Mutating a nanobody against a bacterial FAS1-like dehydratase domain-containing protein

Target, a FAS1-like dehydratase domain-containing protein: MTTDYQEEERQVMANLDYDRSVVGVEVEVGHHEVTKEKIIEYAEALGETNPLYLDEEFAKGTPYGGIIAPPLFYNMFSLASGLDPKVNFGTTGFDAGQHAEFFEPVRPGDTIYATSEISSVYAKTGRTGTMVFTVRRTSYRNQNGELTTVVERRNVRRDIRK

Starting nanobody, numbered sequentially rather than by an antibody scheme: EVQLQASGGGFVQPGGSLRLSCAASGATISARIVGWFRQAPGKEREFVSAIPAFEGGRHYYADSVKGRFTISRDNSKNTVYLQMNSLRAEDTATYYCAWIRDVKRPEEADYWGQGTQVTVSS

Predicted starting complex, target first:
């Protein structure tokens, strides 16, 4: 037996006012040259003590063969706005968190390319009402086309049941 | 909906040339890494070539095709090309294009369309 919430959720999605044409469309939002100096500056600004990010002689002795950037280095990149699905739902909106996955390290001399897409727009309906989620995926790749970081951020539009 | 379609295959004699096209619909290719793959009967699909999303990025070629094949793109036509020169019998296969998410994991490519047959025979 389908619950009333599942039917309500289906009706919200069917009537939802947003630009469906931007879902799955990936666009470049920036590219940035990475230098050893920028890596060290970022690591020092964060109070990092790991010599892998700071000490070239130490890093040469590791499997990496040299300094690499800390995992969160992608936060230094200024990004253009990606495509906007213009979700028109509810009276309240908020950031529902983000998740990052890490792949190849970022190295001095890399150029890192960032792309953005709306990977999904979906609704969840429950006792407190309906939430409409928008998932934005930002993918970072080096000049060789190797993935370095993927960040997914969820924003929510909400209509609280009264 | 995003779709990739490979075309331009055919029958050709050894030493001949063909140009394959990979046309996208439902999305643009301008921010995508596009790859060519091929599969001969009874063999596993193998990587052939990849073109980066950005000008100045690295073009990739399998060792078996280096110097003979050239990958290119025309973003105004939403199309990637594979120029195949000096064709050999071992190039006979169905050729596919796909979007490569990560060049280190080409098997995880998306939007595999129907392939186009290339037959090289004397």
């Amino acid at each position: 037996m389908t619950t009333d919430y599942q039917e309500e959720e289906r009706q919200v999605m069917a009537n939802l006012d947003y630009d469906r044409s931007v879902v799955g469309v990936e666009v470049e939002v920036g590219h940035h040259e990475v230098t050893k100096e920028k890596i060290i500056e970022y690591a020092e600004a964060l109070g990092e003590t790991n010599p892998l990010y700071l000490d070239e002689e130490f890093a040469k002795g590791t499997p990496y063969g040299g300094i690499i950037a800390p995992p969160l280095f992608y936060n230094m990149f200024s990004l253009a706005s990606g495509l906007d699905p213009k979700v028109n739902f509810g009276t309240t909106g908020f950031d529902a968190g983000q998740h990052a996955e890490f792949f190849e390290p970022v190295r001095p001399g890399d150029t890192i390319y960032a792309t953005s897409e709306i990977s999904s727009v979906y609704a969840k309906t429950g006792r407190t009402g309906t939430m409409v989620f928008t998932v934005r995926r930002t993918s970072y790749r080096n000049q060789n086309g190797e993935l370095t970081t993927v960040v997914e951020r969820r924003n929510v539009r909400r209509d609280i049941r009264k | 909906e995003v779709q990739l379609q490979a075309s331009g295959g055919g029958f050709v004699q050894p030493g001949g040339s063909l140009r394959l096209s990979c046309a996208a619909s439902g999305a643009t290719i301008s921010a995508r890494i596009v790859g060519w793959f091929r599969q001969a009967p009874g063999k596993e699909r193998e990587f052939v070539s990849a073109i980066p999303a950005f000008e100045g990025g690295r073009h990739y070629y399998a060792d078996s095709v280096k110097g003979r094949f050239t990958i290119s793109r025309d973003n105004s036509k939403n199309t990637v090309y594979l120029q195949m020169n000096s064709l050999r019998a071992e190039d006979t296969a169905t050729y596919y294009c796909a979007w490569i998410r990560d060049v280190k994991r080409p098997e995880e490519a998306d939007y595999w369309g129907q392939g186009t047959q290339v037959t090289v025979s004397s």

All structures and binding outcomes here are computer predictions, not measurements.

The starting nanobody is the first template. Will the target be bound less tightly after mutating Arg101 to Lys, Asp102 to Glu and Arg105 to Tyr in CDR3?

Result: Yes, far less tightly, by prediction. In the template, Arg101 hydrogen-bonds through its backbone to target Arg141, Asp102 bonds to the backbone of target Leu147, and Arg105 rests on target Phe103. The variant cannot be placed reliably on the target, even though positions 101 and 102 keep their charges.

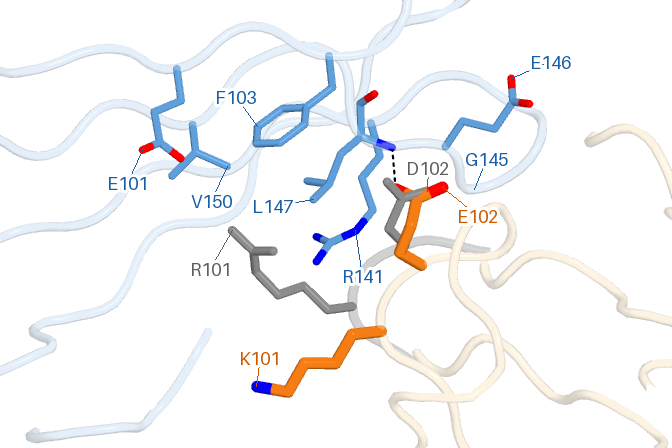
Arg101 to Lys and Asp102 to Glu near target Arg141 and Leu147, with old side chains gray, new ones orange and target residues blue. Throughout, dashed lines are the polar contacts of just the one model drawn; the text goes by what most predictions agree on, which may be fewer bonds.

Quick check on Ala31 to Gly and Arg32 to Lys in CDR1, with Arg101 to Gly: gain, loss or wash?

Result: A large predicted loss. The template's Ala31 touches target Val27, while Arg32 forms a salt bridge with target Glu26 and bonds to the backbone of target Gly24. The variant has no dependable bound structure. Two new glycines may loosen the loops, but no single mutation can be blamed.

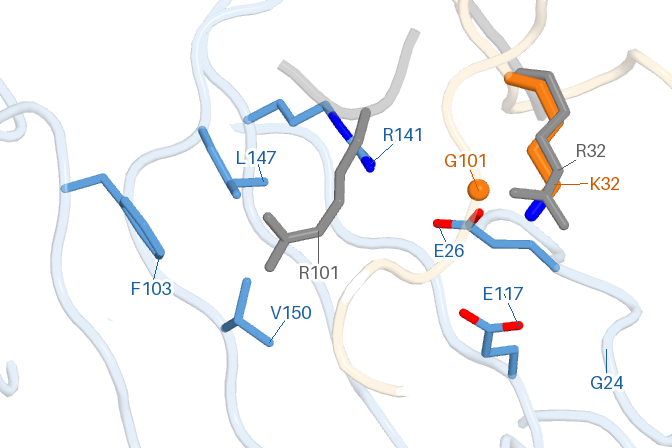
Arg101 to Gly and Arg32 to Lys, overlaid on the template's pose, near target Gly24, Glu26 and Arg141.

How does a variant with Arg32 to Met and Asp102 to Ser compare with the template in affinity?

Result: It is predicted to fall far short, and its position on the target is uncertain. Methionine cannot form the salt bridge to target Glu26, and serine may be too short to reach the backbone of target Leu147. Either could explain the drop.

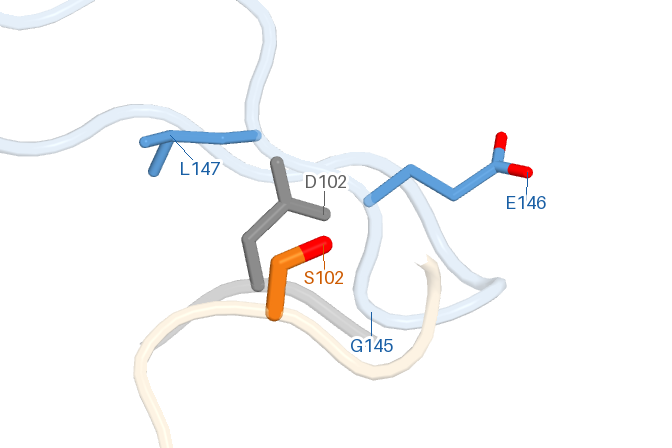
Asp102 to Ser, overlaid on the template's pose, beside target Glu146 and Leu147.

Does pairing Ala31 to Gly with Arg101 to Leu strengthen the binder's hold?

Result: No, modelled binding gets much weaker, again without a trustworthy structure. Glycine removes the methyl group that meets target Val27. Leucine could in principle keep the backbone bond to target Arg141, but it gives up arginine's charge and reach.

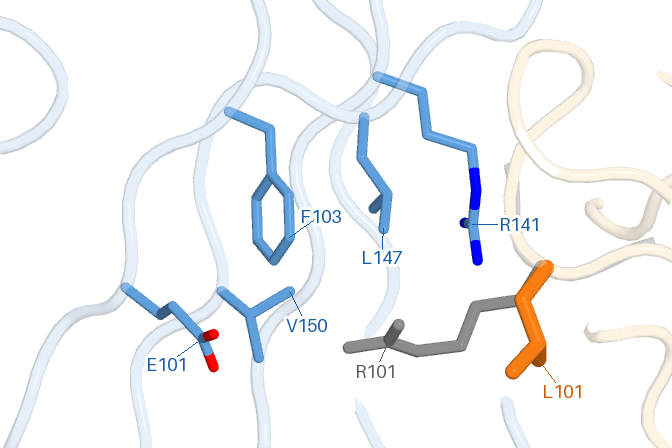
Arg101 to Leu near target Phe103, Arg141 and Leu147.

What is the expected outcome of Arg105 to Tyr alone?

Result: Probably unchanged binding, so the template stays. Tyrosine loses the contact with target Phe103 and finds no lasting replacement, so that contact appears dispensable. This suggests that the first variant's loss involves its mutations at 101 and 102.

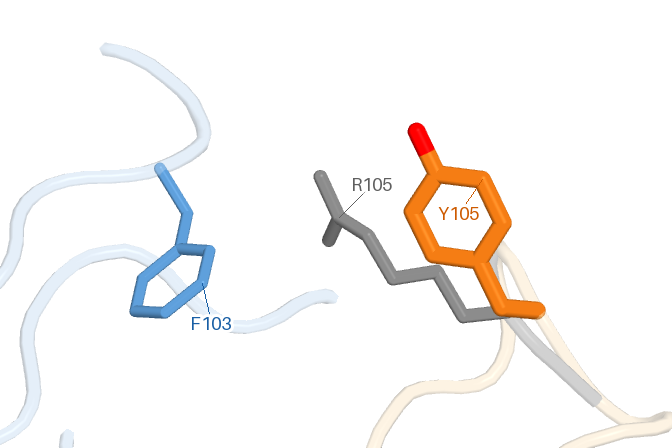
Arg105 to Tyr beside target Phe103.

Will the target be bound less tightly after Ala53 to Pro in CDR2?

Result: No, it is predicted to be bound more tightly, and this variant becomes the template. Neither residue makes a steady contact with the target. Elsewhere, binder Phe54 leaves target Glu28 and binder Asp110 approaches the like-charged target Glu26, so the contacts do not explain the gain. Proline may stiffen the loop in a useful shape.

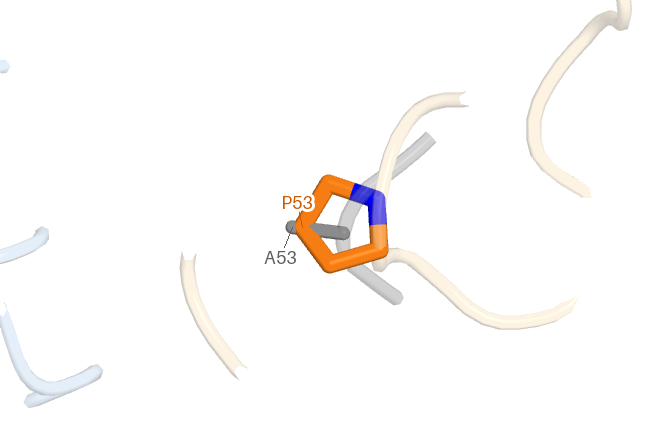
Ala53 to Pro, with no target residue near enough to draw.

Gain, loss or wash for Ile33 to Arg in CDR1, Phe54 to Arg in CDR2 and Asp102 to Asn in CDR3?

Result: A large computed loss. Ile33 lies against target Gly145, whereas Arg33 presses on target Arg141, where repulsion is likely. Position 54 trades target Tyr113 and Arg141 for Val27, while Asn102 keeps the bond to target Leu147. The binder shifts and its Arg32 loses the salt bridge to target Glu26, so several causes are plausible.

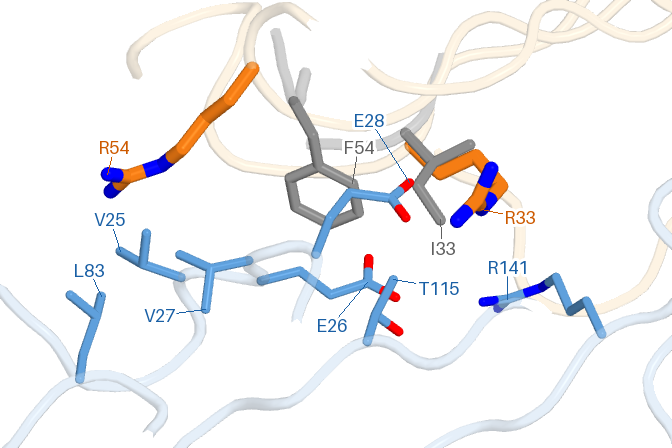
Phe54 to Arg and Ile33 to Arg, with the template overlaid on the new pose, near target Val27 and Arg141.

How does affinity compare with the template's after Ala31 to Gly and, in CDR2, Arg58 to Thr?

Result: The prediction falls far short. Arg58 only grazes target Gln143 and Asn144, while Thr58 makes a backbone bond with the former and packs against the latter. Gly31, however, loses target Val27 and merely brushes target Thr115. Every Gly31 variant fares badly, suggesting that this position needs a side chain, although glycine is never tested alone.

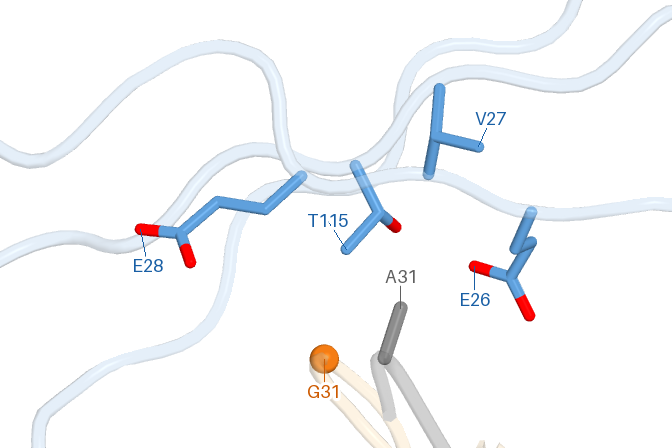
Ala31 to Gly near target Val27 and Thr115.

Do Ala31 to Ile and Ile33 to Pro, with Glu55 to Pro in CDR2, strengthen the binder's hold?

Result: Yes, predicted binding strengthens, and all three enter the template. The larger Ile31 lies against target Glu26 and Glu28 instead of Val27. Pro33 keeps target Gly145 and also meets Arg141 without bringing a positive charge. Pro55 gives up a faint contact with target Tyr113. Binder Pro52 and Arg58 now engage target Asn144, although Arg32 loses its bond to target Gly24 and nears target Arg141. Fuller packing and stiffer loops may both contribute.

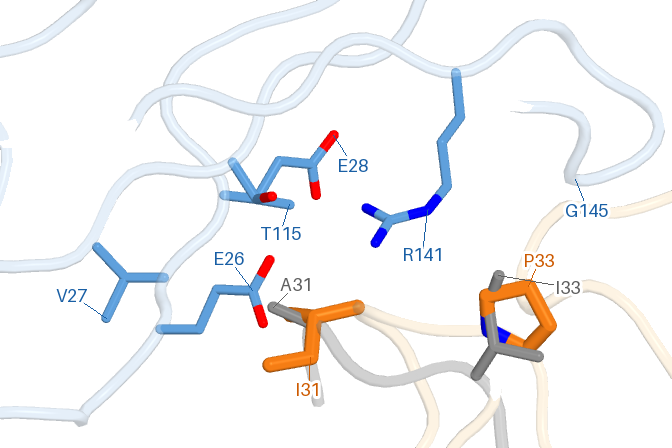
Ala31 to Ile and Ile33 to Pro near target Glu26, Glu28, Arg141 and Gly145.

What is the expected outcome of Ile29 to Phe in CDR1 with Val103 to Ala in CDR3?

Result: Probably improved binding, and both join the template. Position 29 has no stable target contact before or after. Ala103 keeps the backbone bond to target Gly145 but stops touching target Glu146, which gains a salt bridge from binder Arg58 and a hydrogen bond from framework Tyr60. Binder Phe54 also reaches target Gly145. The smaller alanine may make room for these contacts, though Phe29 could act indirectly.

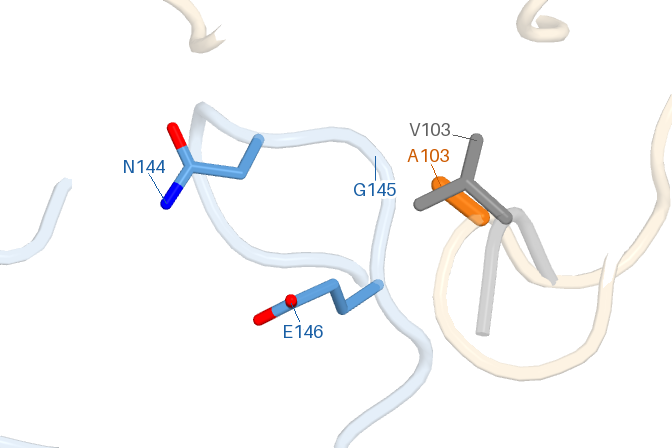
Val103 to Ala beside target Asn144, Gly145 and Glu146.

Will the target be bound less tightly after Phe54 to Val and Arg101 to Leu?

Result: Yes, less tightly, as modelled. Phe54 covers target Tyr113, Gln143 and Gly145, but valine reaches only Tyr113. Leu101 keeps the backbone bond to target Arg141 yet loses the packing that Arg101 now makes against target Leu147. Either shorter side chain could be responsible.

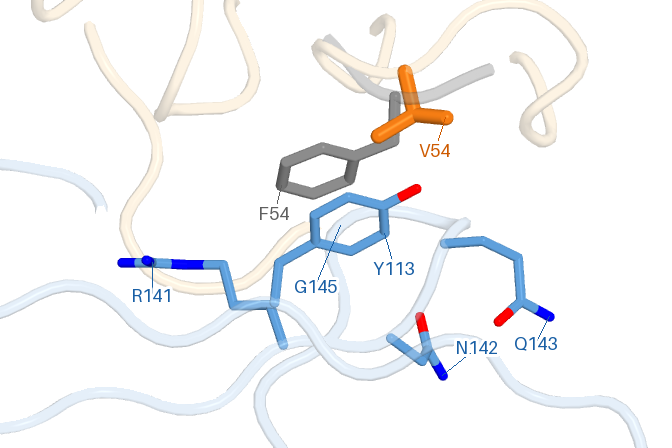
Phe54 to Val near target Tyr113, Gln143 and Gly145.

Quick check on Arg32 to Lys with Pro55 to Ser: gain, loss or wash?

Result: A predicted loss. Lys32 preserves the salt bridge to target Glu26, while Ser55 drops proline's light contacts with target Tyr113 and Gln143. Binder Phe54 also loses target Gly145, and Arg58 its salt bridge to target Glu146. That pattern hints at a slacker CDR2, without clearing the lysine.

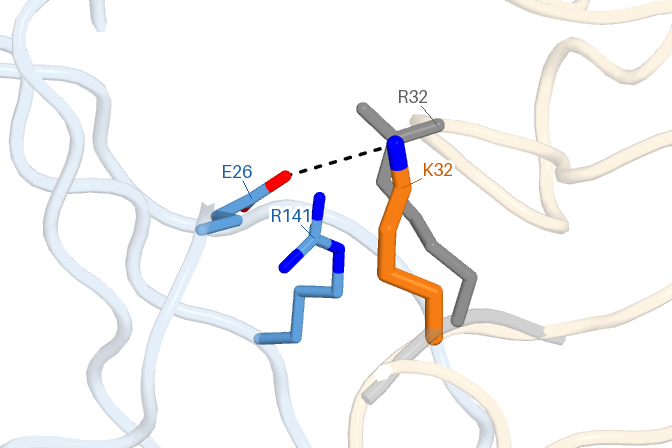
Arg32 to Lys near target Glu26 and Arg141.

How does the Ala103 to Lys variant compare with the template in affinity?

Result: Its computed affinity falls far short. Lysine keeps the backbone bond to target Gly145 and adds packing and a hydrogen bond at target Asn144. Binder Tyr60, however, loses its own bond to that residue's backbone. The long side chain seems to compete with Tyr60, showing that a new contact can come at the cost of an existing one.

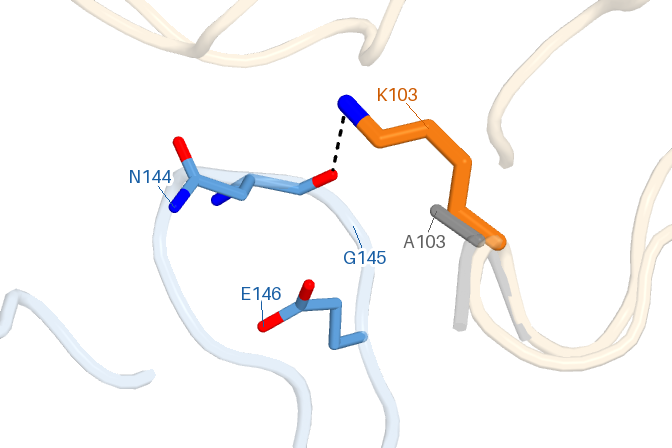
Ala103 to Lys beside target Asn144, Gly145 and Glu146.

Does Phe54 to His strengthen the binder's hold?

Result: No, predicted binding stays roughly where it is, and the template keeps Phe54. Like valine, histidine retains target Tyr113 and loses Gln143 and Gly145. Those two contacts therefore seem to matter little, and the earlier loss with valine more likely reflects the missing ring or the accompanying Leu101.

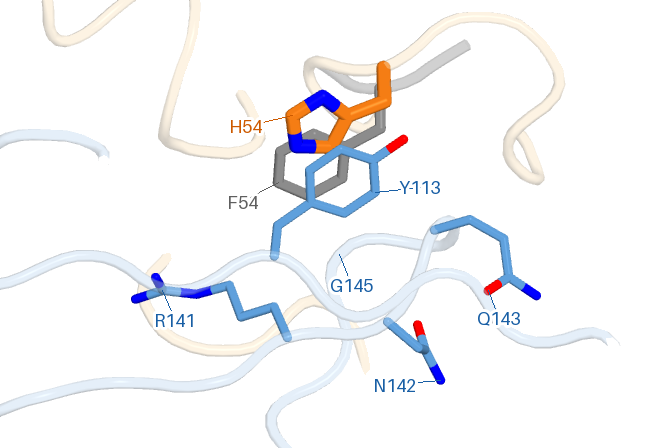
Phe54 to His near target Tyr113, Gln143 and Gly145.

What is the expected outcome of Phe54 to Val with Gly57 to Asn, both in CDR2?

Result: Probably diminished binding. Val54 again keeps only target Tyr113. Asn57 settles against target Gln143, which glycine only skims, and binder Arg101 nears the like-charged target Arg137. Both valine variants lose ground while histidine does not, suggesting that a flat ring suits this site, though valine is never tested alone.

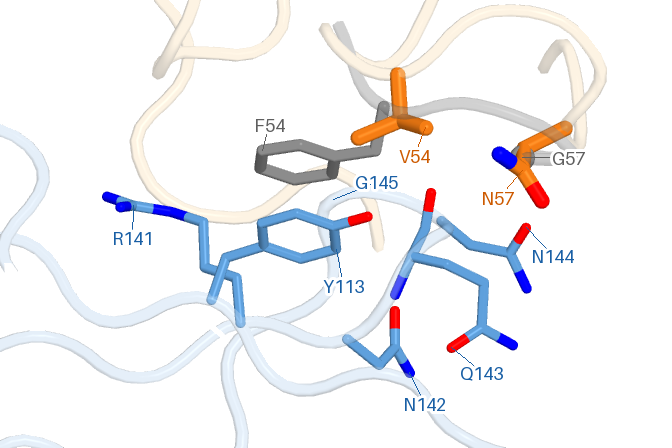
Phe54 to Val and Gly57 to Asn near target Tyr113, Gln143 and Asn144.

The best design carries Ile29 to Phe, Ala31 to Ile, Ile33 to Pro, Ala53 to Pro, Glu55 to Pro and Val103 to Ala. It is predicted to bind far better than the start, with a confidently modelled interface.

Its sequence: EVQLQASGGGFVQPGGSLRLSCAASGATFSIRPVGWFRQAPGKEREFVSAIPPFPGGRHYYADSVKGRFTISRDNSKNTVYLQMNSLRAEDTATYYCAWIRDAKRPEEADYWGQGTQVTVSS

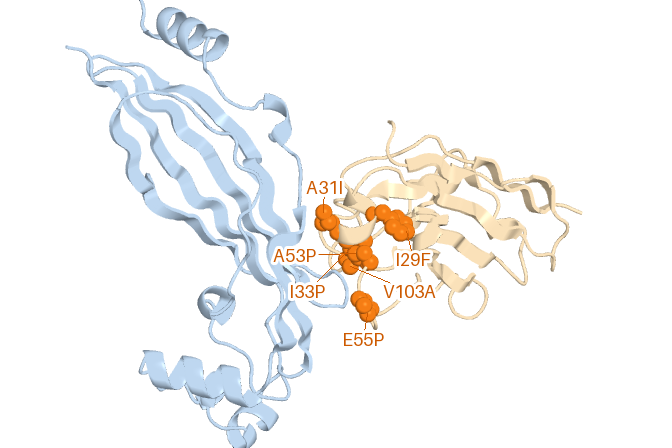
The final complex, with the target pale blue, the binder pale orange and side chains that differ from the start as orange spheres.

The predictions favor a binder that grips the target loop from Gln143 to Leu147, largely through hydrogen bonds to its backbone. Binder Arg58, Tyr60, Asp102 and a small residue at 103 carry that grip, with Arg58 and Tyr60 also engaging target Glu146 and Arg101 contacting target Arg141 and Leu147. On the neighboring strands and their edge, the favored design has a hydrophobic side chain at 31 against target Val27 and Thr115, Arg32 paired with target Glu26, and an aromatic ring at 54 on target Tyr113. Proline is favored at 53, and possibly at 33 and 55, where it is tested only in combination.

The clearest thing to avoid is lysine at binder position 103. Variants with several mutations also argue, less directly, against glycine at 31, a positive charge at 33 beside target Arg141, losing the ring at 54, and replacing Arg32, Arg101 or Asp102.